Shaping a minibinder against Immunity protein 68

An aspartate stood out at this site on Immunity protein 68, a bacterial protein. In the starting model, two arginines from different helices of an 82-residue minibinder converged on it, and a phenylalanine lay alongside. All the structures and binding effects that follow were computed, and none was measured.

The target had this sequence: MVIEKYWGNYIGGTDDSLTLLDYLAGKQKDEIPLREIFADTGLDKLNWNFRNTEVPLEYKDKEGWEHEFDFAIDLVTDLAALLLECRVNGKVPLRLIQNPASDRTIRITTTSEENALMNKALADFTKDPLAYDLHEMVPDEEMKEMAQECENLRQELFE

The binder began as: LEEILAEAYAELEEAISGLSEELQEDFKRRFDRFFARRPEFLIWVYRRALRRGASEEEAEEITLRYGVRLFFRRVARRLRRL

Folding the sequences together gives this model.
């Protein structure tokens, strides 16, 4: 899996990462448009500006329980890594990336416009990581390390 | 580690004591759900602590305290929207 290059530290190594994988495992279909993920989590309310998490980000499970996300940028970077796996290998077996309770294999689909917007959003983060609300919890050096990992991911995914 | 969680729970109860019983129960359920996941899901925090010379026990404590700060950031966000 190509996602193993990036997943398990800053990208994919957070509470938001576990919540995102639980969300994906609970979907009733294997092919999931990025637009649907944005709508289900509230990311669509941020208008592609992920510097701050000004609105609650959460999804509802089948029982009606709300599951919160902490940072918009965590979701965006995790989704970028999942998109790379989809692009290279066509699918993501959730059991192999830290959701051992799921036999689900999923594919996230995107439009050309969504690819351009994801690329732009990642580039903004990698250029100015200290402007992001995650920096409230993460020191300068770690933010810069995350930014470098995300820049490598962005280049592999989009360039 | 159990002492850190007990202190965090007491702090939560104080922060929400002026809210309705329904809202207090909702915050308590959120606390239980958040900490039912083990601190090791914050793997980068744990790894960094080890790289900086912490013992495994110290790294677990650092990771749990990070989780407590994260949880209270969620609490503050929800309180502002009430």
């Amino acid at each position: 899996m190509v996602i193993e290059k990036y997943w398990g530290n800053y990208i994919g190594g957070t509470d938001d990462s576990l919540t995102l994988l639980d969300y994906l495992a609970g979907k009733q279909k294997d092919e999931i448009p990025l637009r649907e993920i944005f709508a289900d989590t509230g990311l669509d309310k941020l208008n592609w500006n992920f510097r701050n998490t000004e609105v609650p980000l959460e999804y509802k499970d089948k029982e009606g329980w709300e599951h919160e996300f902490d940072f918009a940028i965590d979701l965006v970077t995790d989704l970028a890594a999942l998109l790379l796996e989809c692009r290279v290998n066509g699918k993501v077996p959730l059991r192999l990336i830290q959701n051992p309770a799921s036999d689900r294999t999923i594919r996230i689909t995107t439009t050309s416009e969504e690819n351009a917007l994801m690329n732009k959003a990642l580039a903004d983060f990698t250029k100015d990581p200290l402007a992001y609300d995650l920096h409230e919890m993460v020191p300068d050096e770690e933010m810069k390390e995350m930014a470098q990992e995300c820049e490598n991911l962005r280049q592999e995914l989009f360039e | 580690l159990e002492e850190i969680l007990a202190e965090a729970y007491a702090e939560l109860e104080e922060a929400i004591s002026g809210l309705s019983e329904e809202l207090q129960e909702d915050f308590k359920r959120r606390f239980d759900r958040f900490f039912a996941r083990r601190p090791e899901f914050l793997i980068w925090v744990y790894r960094r602590a080890l790289r900086r010379g912490a013992s495994e026990e110290e790294a677990e404590e650092i990771t749990l305290r990070y989780g407590v700060r994260l949880f209270f950031r969620r609490v503050a966000r929800r309180l502002r929207r009430l």

That aspartate was the target's D15, one of many acidic residues facing the binder. Each variant made one substitution in the best design so far, which we will call the reference.

We begin with R81K, in the binder's fourth helix, where arginine rested against the target's P56. Against the reference, the prediction came out worse. Lysine still touched P56 and kept the positive charge, so the contacts did not explain the loss. R81 stayed.

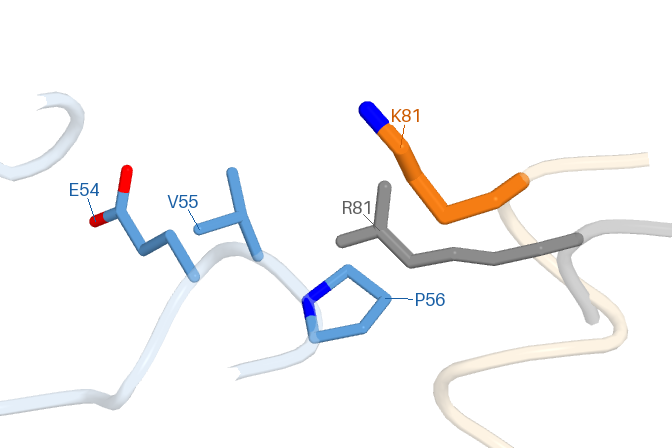
R81K beside target E54, V55 and P56, with the old side chain in gray, the new one in orange and target residues in blue. The close-ups each come from a single predicted structure, whose polar contacts are dashed; the description keeps to bonds found in a majority of the models.

R78K made the same exchange a turn earlier, where arginine formed salt bridges with the target's E58, E66 and E68. This variant was predicted to be a far stronger binder. Lysine kept only the bridge to E68, and three neighboring binder arginines each lost a hydrogen bond to the target's backbone. However, the binder's F34 now leaned on D15, and its F41 made a backbone hydrogen bond there. Perhaps the shorter side chain let the binder settle toward D15. R78K became the reference.

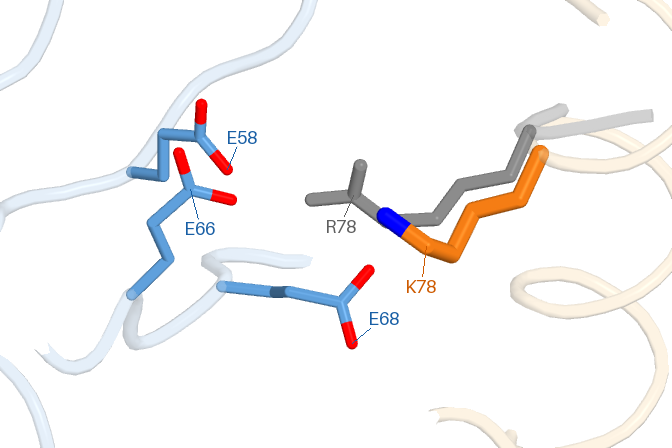
R78K with target E58, E66 and E68.

R37M changed an arginine in the binder's second helix that paired with the target's D15 and D22, lay against L18, and hydrogen-bonded to T19 and the D15 backbone. Predicted affinity was greatly reduced. Methionine found no lasting partner, and the binder's F34, F41 and I43 lost contacts with target D15 and G13. The arginine's charge and hydrogen bonds probably anchored this whole region.

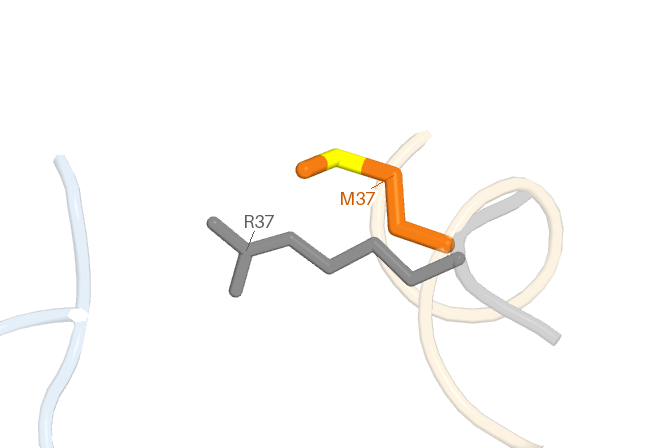
R37M, with the old binder laid onto the new pose.

R37Q offered the same target residues a polar, neutral glutamine. Compared with the reference, modelled binding was far worse. Glutamine also failed to hold a contact, and the same neighboring interactions disappeared. Polarity alone apparently could not replace arginine's reach and charge, and R37 was kept.

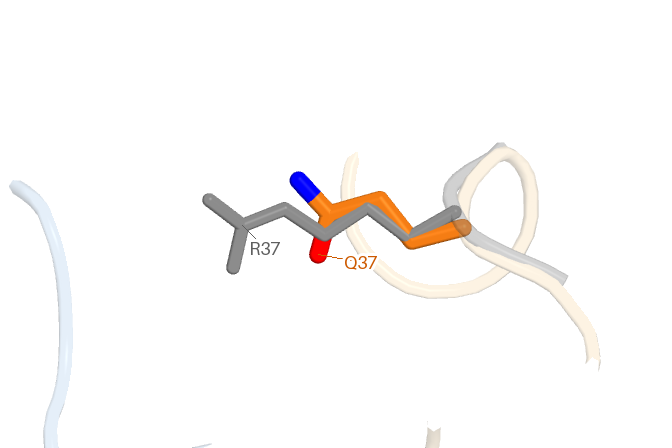
R37Q, with the old binder superimposed on the new pose.

R33Y put an aromatic ring where the binder's arginine lay against the target's W65 and H67. The result was a much weaker predicted binder. Tyrosine only grazed H67 and no longer met W65, while the binder's R37 lost its hydrogen bond to target T19. A flexible arginine may have fitted against these rings in a way that rigid tyrosine could not.

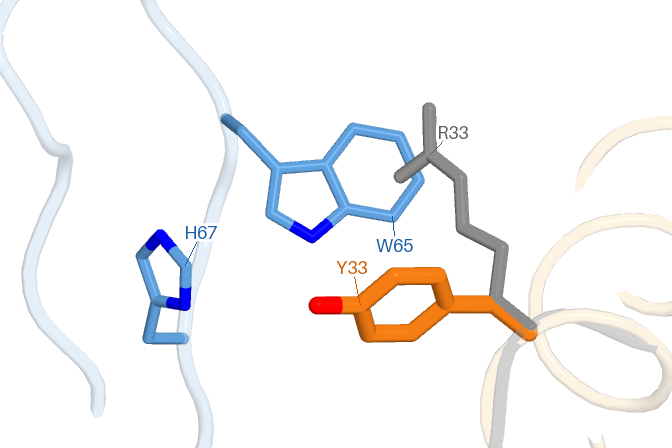
R33Y near target W65 and H67, with the old binder laid onto the new pose.

K78E reversed the charge of the binder lysine that paired with the target's E68. Computed affinity fell sharply. The new glutamate sat close to E68, and the binder's R30 and R33 lost contacts with target E66 and W65, respectively. Repulsion between the two acids likely loosened the binder along this strand.

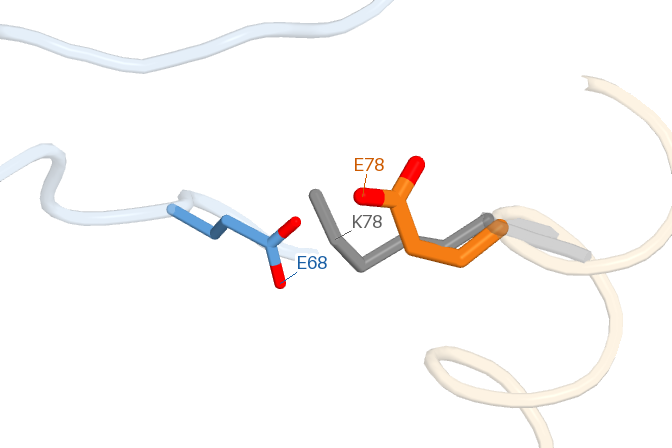
K78E beside target E68.

K78D replaced that lysine, again opposite target E68, with a shorter acid. Set against the reference, it was predicted to be far worse. Aspartate still placed negative charge near E68, and contacts with target W65 and E66 were lost, although the binder's R77 picked up a bridge to E68. Both acids suggested that this position needed a positive charge, and K78 remained.

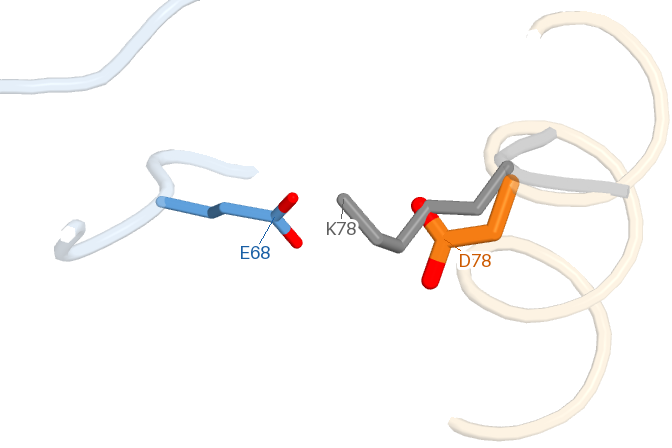
K78D beside target E68.

L70A shortened a binder leucine nestled against the target's D70, F71 and M137. This variant was expected to bind far more weakly. Alanine just brushed D70 and reached neither F71 nor M137. Those two side chains offered a hydrophobic patch amid the acids, and a methyl group was probably too small to cover it.

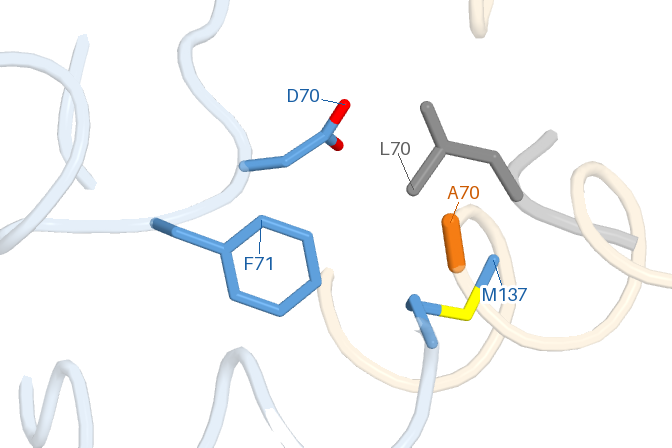
L70A with target D70, F71 and M137.

R81M placed an uncharged chain where the binder's arginine met the target's P56. Modelled affinity dropped steeply. Methionine preserved that contact, but across the interface the binder's R37 lost its hold on target L18 and D22. Since lysine had cost less, positive charge may have helped here, though the local contacts did not show how.

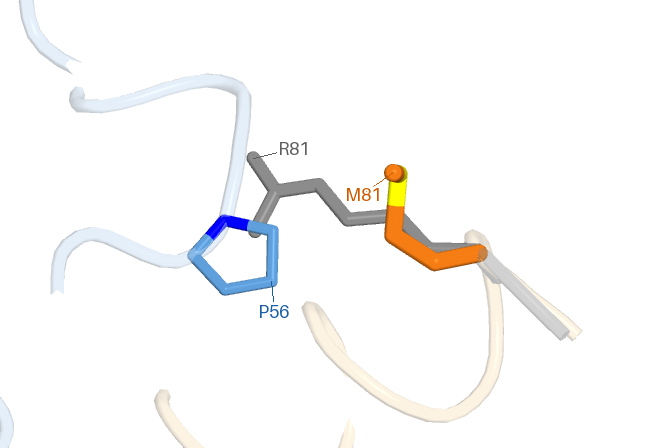
R81M at target P56, with the old binder overlaid on the new pose.

R77F replaced a binder arginine that donated a hydrogen bond to the backbone of the target's D70. Relative to the reference, the prediction was far worse. The variant could not be placed reliably, so its contacts were unknown, and a poor fit for the bulky ring remained only a guess.

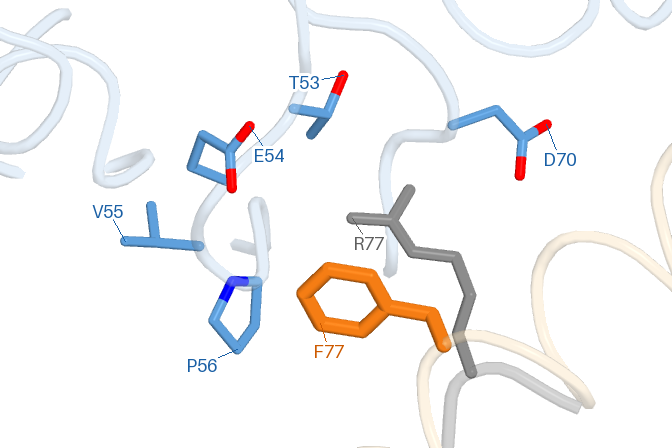
R77F with target T53, E54, V55, P56 and D70.

Y66F removed the hydroxyl from a binder tyrosine that touched the target's M137 and hydrogen-bonded to its backbone. This made a far weaker binder in the computation. The ring still rested on M137, but the hydrogen bond was gone, which pointed to the hydroxyl as important. That reading deserved some caution, because the bond did not appear in every model containing tyrosine.

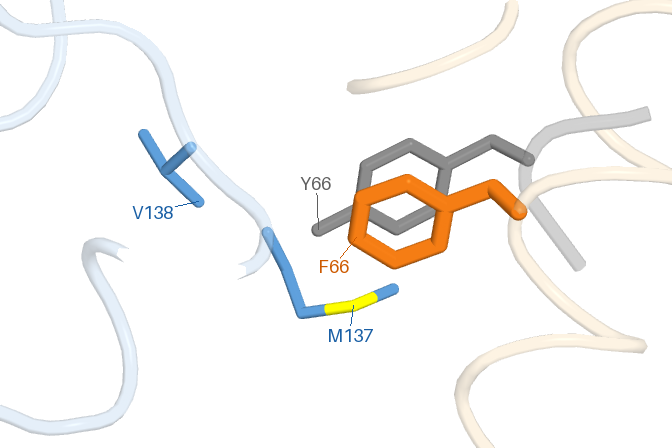
Y66F with target M137 and V138.

L42H altered a binder loop where leucine only skimmed the target's G13 and D15. Predicted affinity was essentially unchanged. Histidine settled against target T14, while elsewhere some contacts formed and others broke. The gains and losses may have cancelled, and the reference still carried R78K alone.

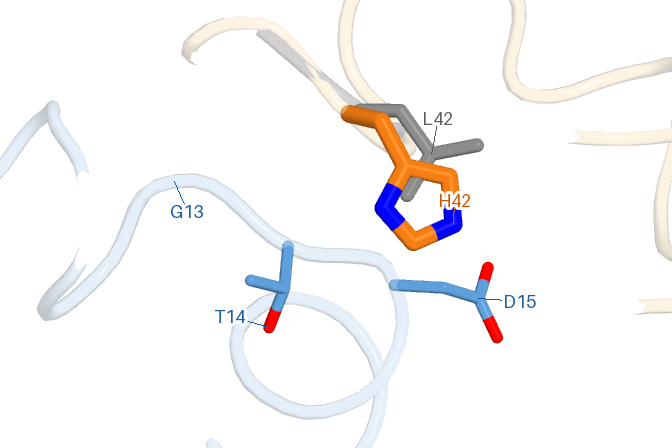
L42H with target G13, T14 and D15.

R77Q returned to the binder arginine that reached the backbone of target D70. The variant and the reference came out about equal in predicted binding. Glutamine made no persistent contact, so the arginine's hydrogen bond seemed dispensable. The trouble with R77F had therefore probably come from introducing phenylalanine more than from losing arginine. The reference was retained.

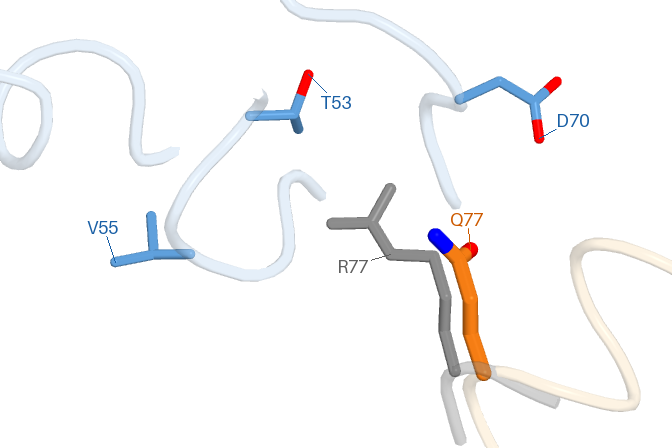
R77Q with target T53, V55 and D70.

L42E put an acid in place of the loop leucine that lightly touched target G13 and D15. This variant was predicted to bind more strongly. Glutamate lay against target T14 and hydrogen-bonded to the D15 backbone, and the binder's W44 gained contact with target M146. Histidine had reached T14 without benefit, so the hydrogen bond was the likelier explanation, apparently outweighing the nearby negative charge of target D70. L42E joined R78K in the reference.

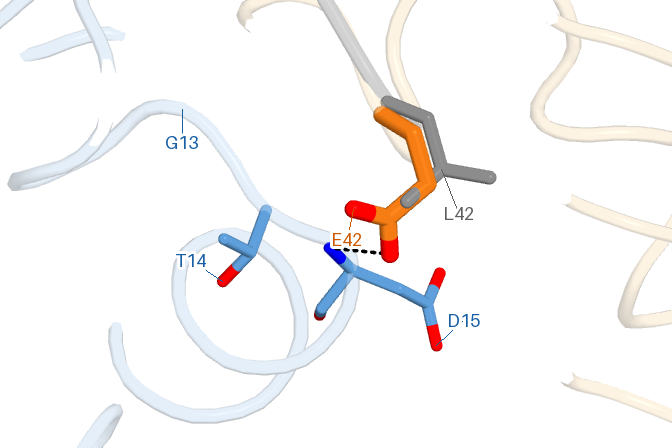
L42E with target G13, T14 and D15.

R73K changed a binder arginine that rested on the target's F71 and M137 and bridged to D133 and E136. Computed affinity stayed about the same. Lysine kept both hydrophobic contacts and the bridge to E136, but gave up D133. Either long, positive side chain seemed adequate, and the substitution was not carried forward.

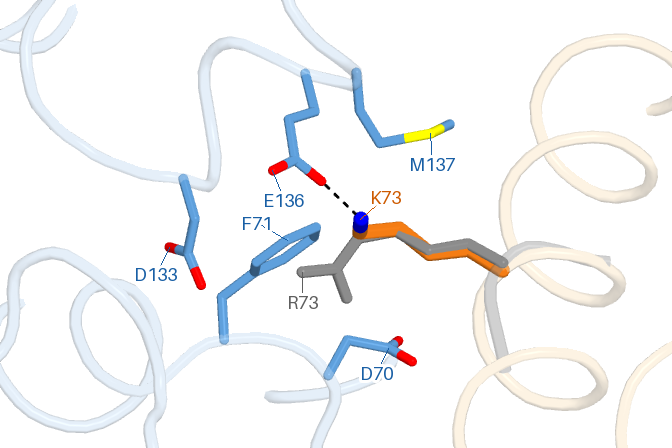
R73K with target D70, F71, D133, E136 and M137.

L70K brought a positive charge to the binder position where leucine touched target D70, F71 and M137. Against the reference, predicted binding was worse. Lysine formed a salt bridge with D70 and still met M137, but it lost F71, as alanine had. The charge pair evidently did not repay the lost hydrophobic packing, and leucine stayed.

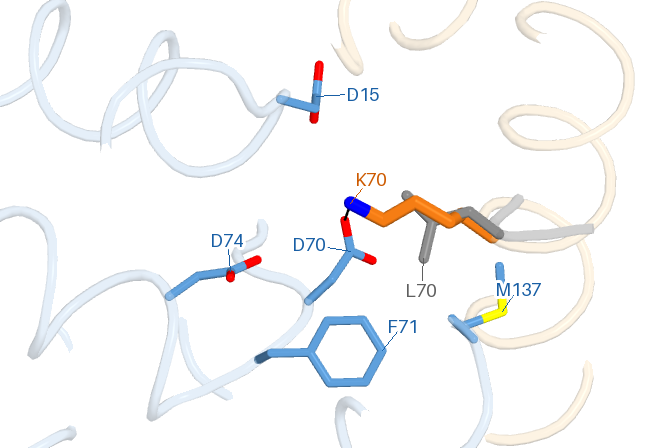
L70K with target D15, D70, F71, D74 and M137.

The best design overall was thus L42E/R78K, with a confidently modelled interface and far better predicted binding than the start.

Its sequence was: LEEILAEAYAELEEAISGLSEELQEDFKRRFDRFFARRPEFEIWVYRRALRRGASEEEAEEITLRYGVRLFFRRVARKLRRL

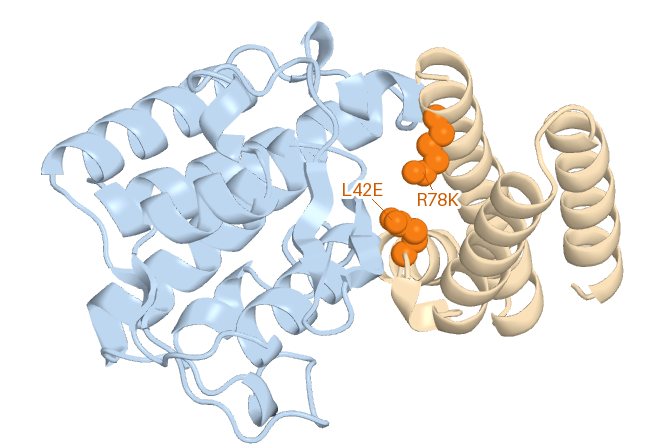
The whole final complex, with the target in pale blue, the binder in pale orange and the side chains from L42E/R78K as orange spheres.

So what did this target want from a binder? The predictions favored well-placed positive charges: arginine at binder position 37 for the target's D15 and D22, and lysine at 78 for its E68. They also favored arginine at binder positions 33 and 81, against target W65 and P56. The target's patch around F71 and M137 was best served by leucine at binder position 70 and tyrosine, with its hydroxyl, at 66. Glutamate suited position 42, where it could bond to the target's backbone. The binder's W44 and R74 made broad contacts but were never varied, while position 73 tolerated lysine and 77 tolerated glutamine.

The changes to avoid, according to the predictions, were acids at 78, neutral replacements at 37, a shortened or charged side chain at 70, lysine or methionine at 81, tyrosine at 33, and phenylalanine at 66 or 77. Even on this acidic surface, the predictions favored a side chain that fitted its position over one that simply made more salt bridges.